A binder at this site on the damage-inducible protein DinB from Umbelopsis faces a mixed chemical surface. Tryptophan, tyrosine and phenylalanine rings lie among arginines, histidines and loop backbone, so covering nonpolar area risks stripping water from groups that need polar partners. The starting design is a helical minibinder of 64 residues. All structures and outcomes here are computed rather than measured, with each change judged by a model's score for the interface.

Target sequence: MVASVPVSTLLSLSRYNLWAYKQLLDGLKSLPDKDYYGHAGLVFRSIHGTLNHVHAADVNWYCRLTNKYPESYTAMQSLWRANDCYSTKDSTESPWESFIKDRSELSGQVLKQAQDYIDFLSALDSDIEIPPMTFVTSGGVEFKDQDVGLTLLHVFNHATHHRGQITAGVTNLGYPPIDGLDYVYFLRLSKE

Starting binder: MGLRGRTKEELIAIAFELFMFDLPRGDHKELKRIEDALENADDEDEIASIASELEDFIERIFER

A model of the two together, with the target as the first chain:
Amino acid sequence: MVASVPVSTLLSLSRYNLWAYKQLLDGLKSLPDKDYYGHAGLVFRSIHGTLNHVHAADVNWYCRLTNKYPESYTAMQSLWRANDCYSTKDSTESPWESFIKDRSELSGQVLKQAQDYIDFLSALDSDIEIPPMTFVTSGGVEFKDQDVGLTLLHVFNHATHHRGQITAGVTNLGYPPIDGLDYVYFLRLSKE
Amino acid sequence: MGLRGRTKEELIAIAFELFMFDLPRGDHKELKRIEDALENADDEDEIASIASELEDFIERIFER
């Protein structure tokens, strides 16, 4: 049996997640479209593609956790199947670049989804462990006894991982680094 | 998890949904191979054998 993560810890991480997205997106504003959409040497080719990928994952897990499946969930299914995982330096496109095409729209949806995680966690009793749940696919396959706390931890950790890739893409392109994204720095700001 | 006895169509749908777990590259390729094998299978014994492969894949990736 895997130990659960307290709601208060997850809530702190969800607030950091939104804050870190805001810092990242603010830093990205100075990049012209050519560089934002262009090849940045990343696994999903562009900064846009990488941000789309992490957003799709955030939406995907949120739908499973809330058992609410809007059209955006359905729209991404073929992208996951077509995910070739890696671009080469000569790649002219990545499947993820087509999920949400407009950079301003993607930024808005990223922030909304991050807020939705905060709202979900804020509605729960603090300092209790979230009980396990069963995820059931549309095909009826059950993933029983899934640790919801570890799932949420994964979501926030995954987002941090890809935000790190995006900041590396920024410096690969020759721009000043987007820094100051340490979790402990956020925690210090929150106490004050 | 008992996938032997599921129809070919059901098994393909199950495999399709598993791609949504953002699999590592090697596992993505293995799932793609399983899905392609299902699409090309016509024989009940062959489909049952591939269903066992899909069961083993799920166990390895999601339950252990």

Each trial modifies the reference, meaning the best design so far, and is compared with it.

## Trial 1: M20V+A51G

M20V+A51G is predicted to be advantageous and becomes the reference. In binder helix 1, M20 lies against target N60, Y73, M76, Q77 and W80, and its backbone hydrogen-bonds to target N60 and R64. The shorter V20 keeps only the W80 contact. Binder position 51, in helix 3, has no stable contact before or after. The lost contacts do not explain the gain, and this trial cannot separate the two changes.

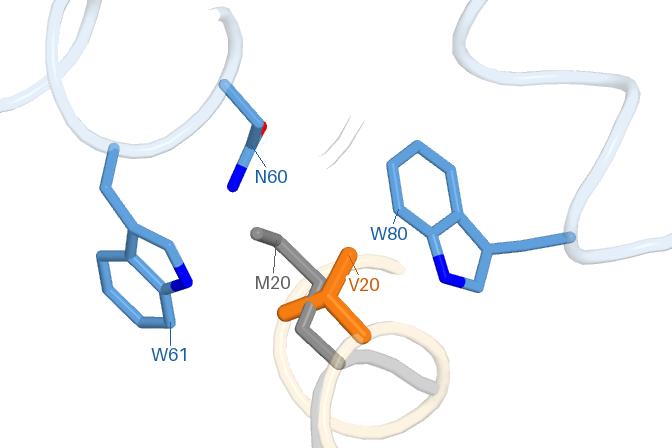
M20V near target N60, W61 and W80, with the old binder laid onto the new pose, the old side chain gray, the new one orange and target residues blue. In every panel, a dashed line is a polar contact in that particular model; the text follows the consensus of the predictions, so the two can differ.

## Trial 2: F16L

F16L is predicted to be tolerated, leaving the reference unchanged. In binder helix 1, F16 rests against target Y73 and Q77, whereas leucine only grazes target Q77 and R81. The aromatic ring appears dispensable at this stage.

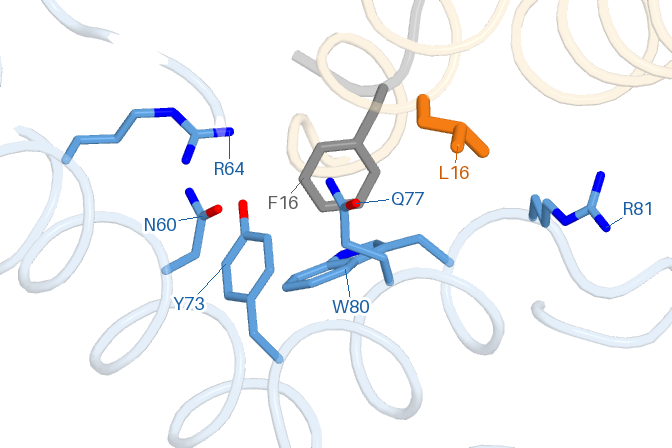
F16L among target N60, R64, Y73, Q77, W80 and R81.

## Trial 3: F16N

F16N comes out level in the prediction and is not retained. Asparagine gives up the ring's packing with target Y73 and Q77 for marginal contact with Q77 and R81. Since a small amide does about as well as leucine, hydrophobicity seems to matter little here.

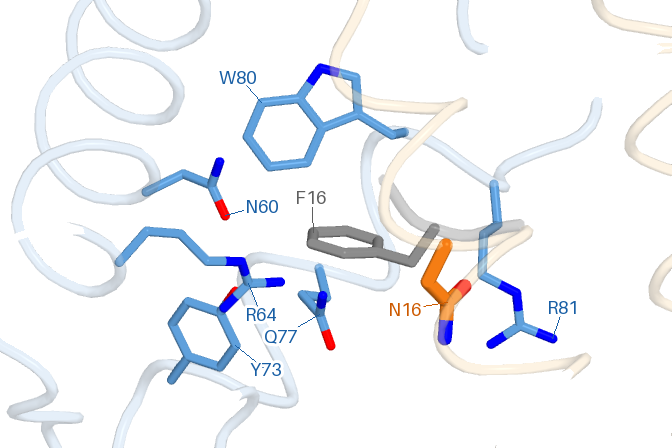
F16N with target Y73, Q77, W80 and R81.

## Trial 4: F16D

F16D is about equal by the score, so the reference keeps F16. In place of the ring's contacts with target Y73 and Q77, aspartate lies against target R81 and forms a salt bridge with it. The charge pair brings no net predicted benefit, consistent with a position that accepts varied chemistry.

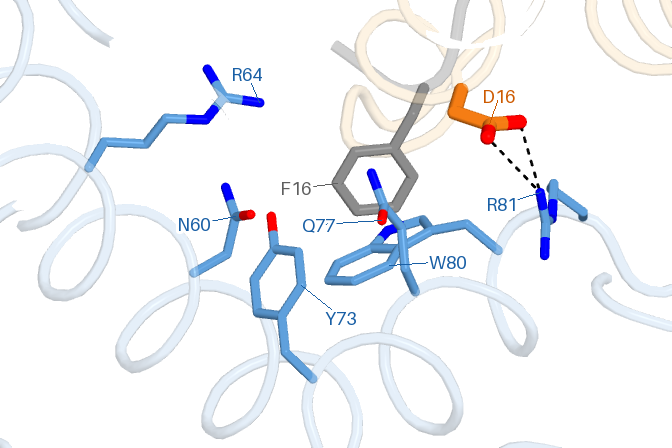
F16D alongside target Y73, Q77, W80 and R81.

## Trial 5: L23I

L23I is predicted to improve binding and is carried forward. This binder residue sits in the loop between helices 1 and 2, and its backbone hydrogen-bonds to target Y86 with either side chain. The contacts therefore leave the gain unexplained. Isoleucine branches closer to the backbone and may restrict the loop to a useful shape.

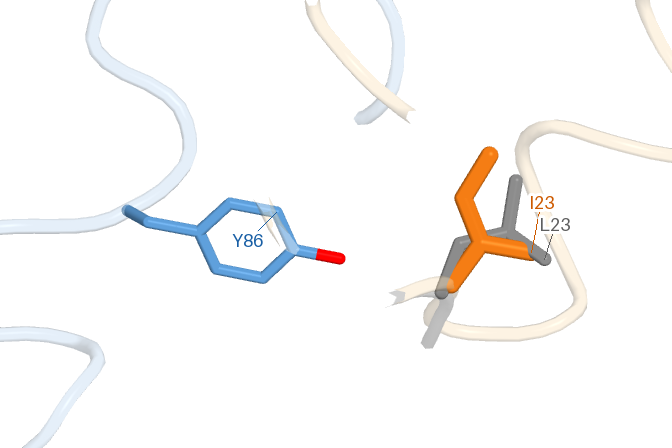
L23I beside target Y86.

## Trial 6: E9Q+E35R

E9Q+E35R is predicted to be severely damaging and is discarded. In the reference, binder E9 in helix 1 only brushes target V141, while binder E35 in helix 2 forms a salt bridge with target R81. The variant cannot be placed reliably on the target, so its contacts are unknown. Repulsion between the new arginine and R81 is a plausible cause, although neither change is tested alone.

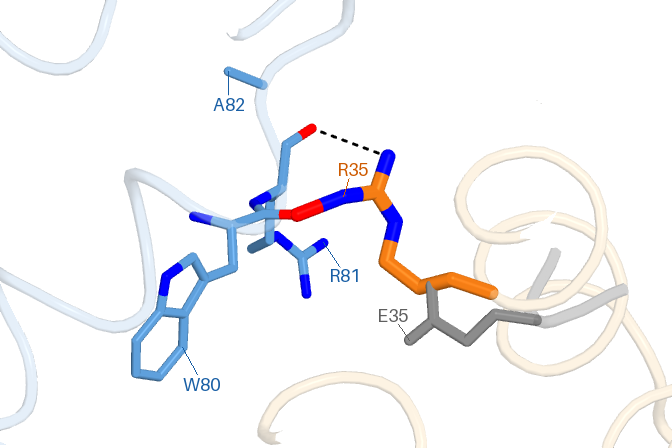
E35R with target W80, R81 and A82.

## Trial 7: E39M

E39M comes out ahead in the prediction and enters the reference. In binder helix 2, E39 forms a salt bridge with target R81, which methionine scarcely reaches. Meanwhile, binder E35 gains packing against R81, and binder F21 loses its contact with target W61. One interpretation is that R81 is better served by close engagement with E35 than by sharing two glutamates.

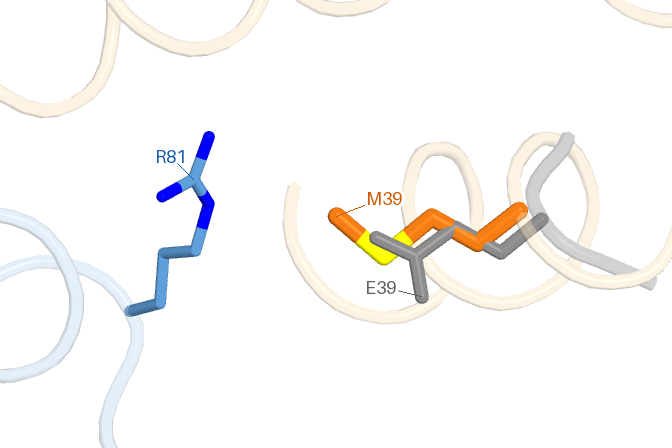
E39M beside target R81.

## Trial 8: E10W

E10W gives a much poorer predicted binder and is dropped. Binder E10, in helix 1, rests on target V141, and tryptophan extends that contact to target F143. Binder F21 regains target W61, while binder D22 exchanges a hydrogen bond to target W80 for one to H162. The bulky ring may disturb how the binder sits, though these contacts do not clearly account for so large a loss.

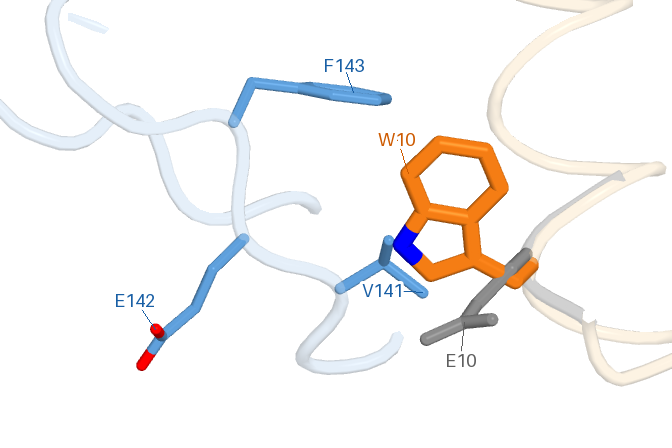
E10W near target V141, E142 and F143.

## Trial 9: E17I

E17I is predicted to impair binding greatly and is rejected. From binder helix 1, E17 forms a salt bridge with target R64 and lies against target F143. No reliable bound arrangement emerges for the variant. Isoleucine offers nonpolar surface but cannot pair with arginine, which suggests that the carboxylate helps position this helix.

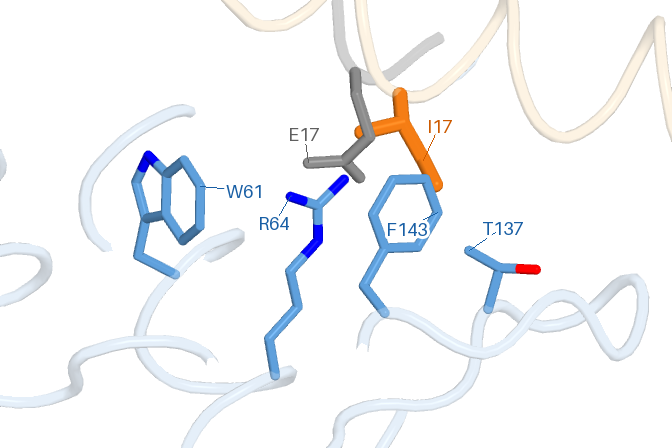
E17I among target W61, R64, T137 and F143.

## Trial 10: V20M

V20M, a return to the starting residue, is far inferior by the score, and valine stays. Binder V20 now nestles against target W61 and W80. Methionine contacts N60 and W80 instead, and binder D22 loses its hydrogen bond to W80. With G51 still in the binder, this trial isolates the value of valine, whose compact shape probably fits the two tryptophans better than a long, flexible chain.

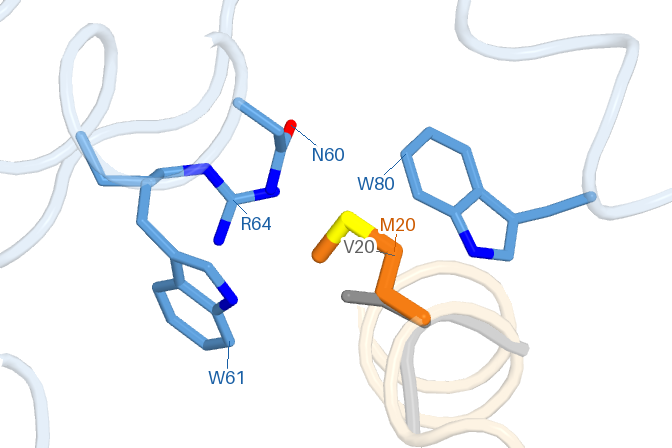
V20M with target N60, W61, R64 and W80.

## Trial 11: V20A+M39R

V20A+M39R comes out far behind in the prediction and is not kept. Alanine retains target W80 but loses W61, and its backbone hydrogen-bonds to target N60 and R64. Binder R39 lacks even methionine's faint contact with target R81.

The binder also shifts: its I14 moves from target F143 to V141, its L18 meets F143, and its E17 hydrogen-bonds to target S138. Binder A13 and F16 lose target V141 and W80, respectively. Alanine may be too small to hold helix 1 in place, and arginine may be unwelcome near R81, but their effects cannot be separated.

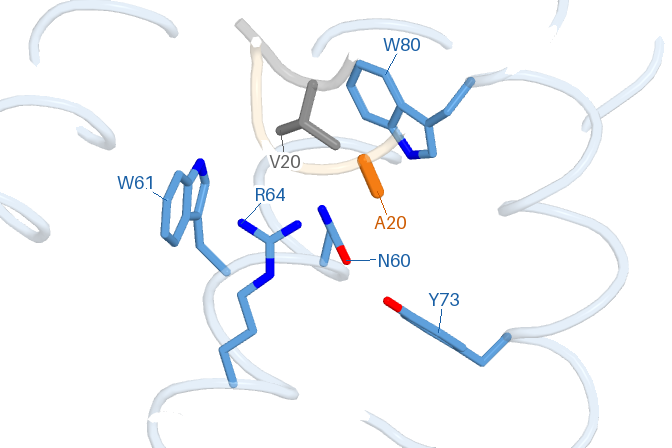
V20A among target N60, W61, R64, Y73 and W80.

## Trial 12: E17S

E17S is predicted to be strongly damaging, so the reference keeps E17. Serine gives up the salt bridge to target R64 and the contact with F143. It instead lies against target T137 and S138, hydrogen-bonding to T137 and the backbone of G139. The binder shifts, bringing its M1, I14 and L18 onto target V141, while its A13, I14 and F16 leave target V141, F143 and W80, respectively. Together with E17I, this suggests that neither nonpolar bulk nor a short polar group replaces glutamate's reach and charge.

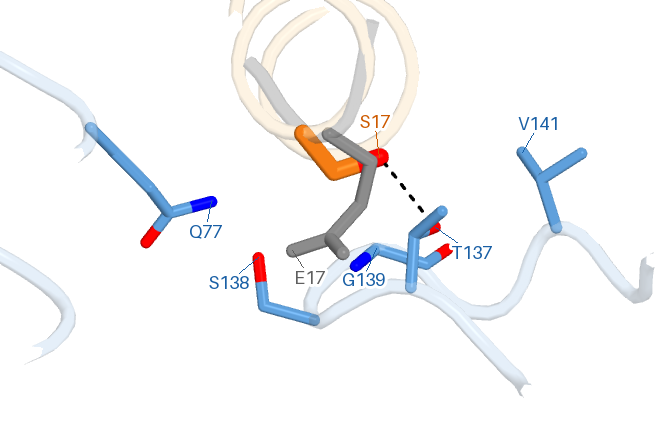
E17S near target T137, S138, G139 and V141, with the old binder laid onto the new pose.

## Trial 13: I14V

I14V is predicted to be tolerated but is not adopted. Both side chains reach target F143 from binder helix 1, and in the variant binder A13 also meets that ring. A slightly smaller branched residue apparently covers this patch adequately.

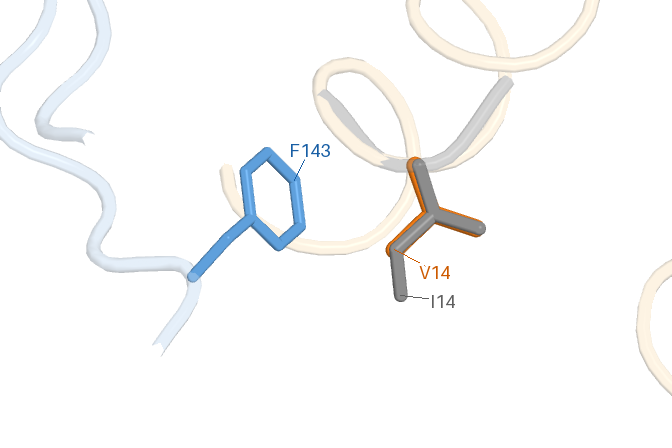
I14V beside target F143.

## Trial 14: R25P

R25P gives a poorer predicted binder, and the reference stands. Early in binder helix 2, R25 lies along target Y86 and hydrogen-bonds to the backbone of target S87. Proline preserves the Y86 contact but cannot donate that bond. Binder D22 also switches its hydrogen bond from target W80 to H162, and binder A13 gains target F143. The missing S87 bond or proline's constrained backbone could explain the decline.

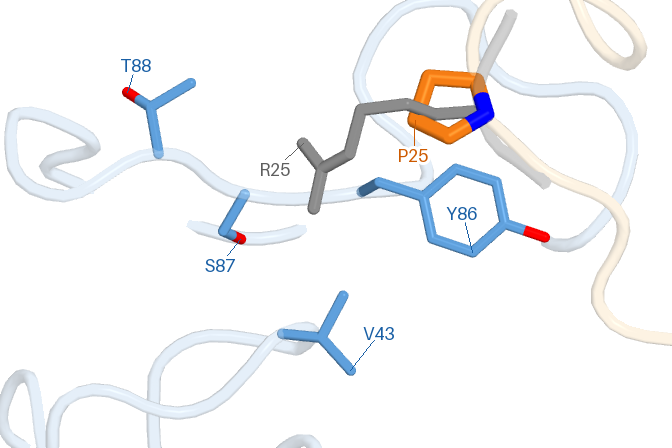
R25P with target V43, Y86, S87 and T88.

## Trial 15: E35D

E35D is superior by the score and joins the reference. Binder E35 both packs against target R81 and forms a salt bridge with it, whereas aspartate keeps only the salt bridge. The shorter acid may sacrifice less flexibility in making the same charge pair. A preference for negative charge here would also fit the outcome of E9Q+E35R.

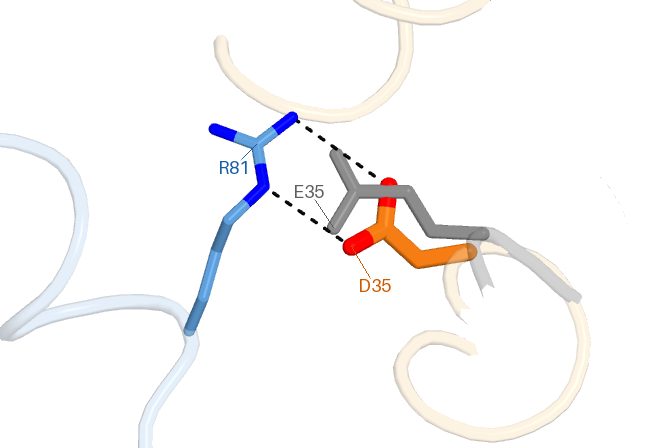
E35D beside target R81.

## Trial 16: I12T

I12T leaves predicted binding essentially unchanged and is not carried forward. This residue in binder helix 1 hydrogen-bonds to target R81 through its backbone, as threonine also does. A contact made by the main chain plausibly leaves room for side-chain variation.

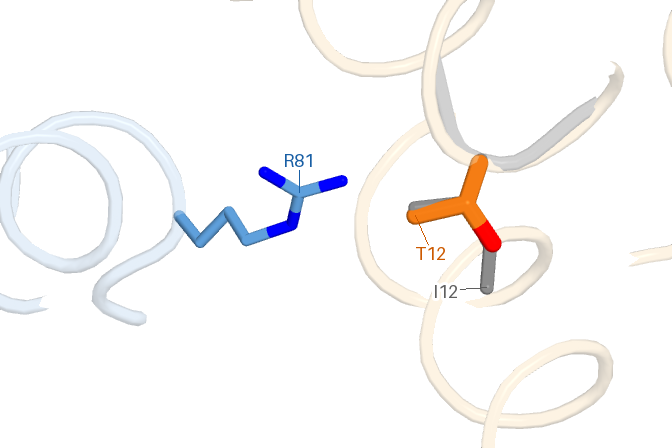
I12T near target R81.

## Trial 17: E10D+P24A

E10D+P24A is predicted to impair binding sharply and is discarded. Shortening binder E10 reduces its packing against target V141 to a glancing touch. In the binder loop, P24 skims target Y86, while alanine makes no lasting contact. Binder D22 gains a hydrogen bond to target H162. Reduced coverage of V141 or a looser loop could be responsible, and the trial does not distinguish them.

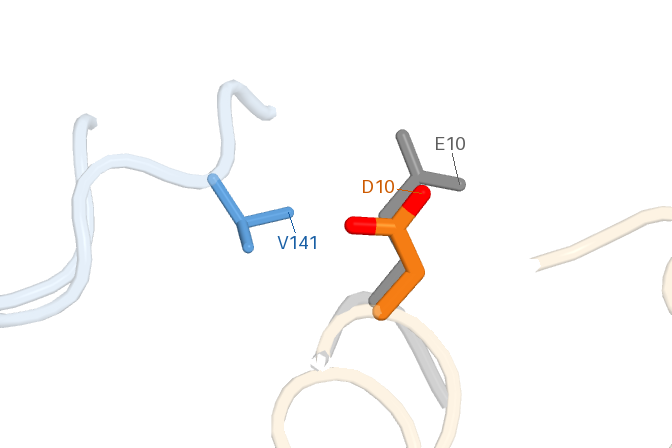
E10D beside target V141.

## The final design

The best design is the reference from trial 15, which carries M20V+L23I+E35D+E39M+A51G. It is a far better predicted binder than the start, and its interface is modelled with confidence.

Final binder: MGLRGRTKEELIAIAFELFVFDIPRGDHKELKRIDDALMNADDEDEIASIGSELEDFIERIFER

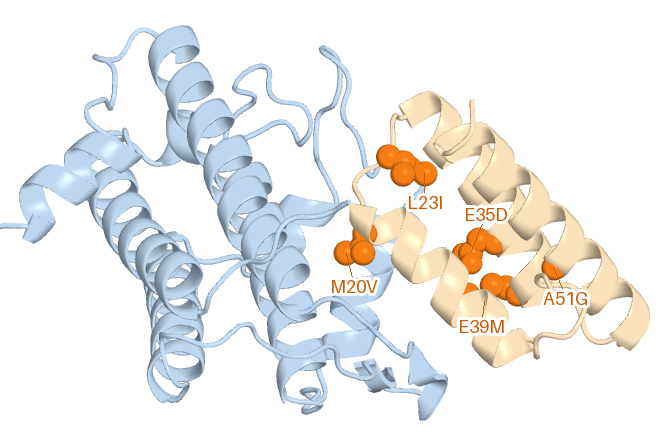
The final complex, with the target pale blue, the binder pale orange and side chains that differ from the start as orange spheres.

## What this target wants

Along binder helix 1, the predictions favor a compact, branched valine at position 20 against target W61 and W80, and a glutamate at position 17 that reaches target R64 while lying on F143. Binder E10, A13 and I14 cover target V141 and F143, and binder F19 rests on target W80 and R81. Binder position 14 accepts valine and position 12 threonine, while position 16 accepts quite different side chains in the early design where it is tested.

In the binder loop, isoleucine is favored over leucine at position 23. Binder D22 hydrogen-bonds to target H53, W80 and H158, although no trial tests its replacement. In helix 2, the predictions favor arginine at position 25 beside target Y86 and S87, aspartate at position 35 paired with target R81, and methionine over a further glutamate at position 39. Binder H28 and K32, also untested, hydrogen-bond to the backbone of target W80 and R81, respectively.

The predictions disfavor removing the acid at binder position 17, or placing methionine at 20, tryptophan at 10 or proline at 25. Arginine at 35 or 39, alanine at 20 or 24, and aspartate at 10 also warrant caution, though that evidence comes only from paired changes. Overall, the predictions favor side chains of fitting size and well-placed charge over those that simply touch more of the target.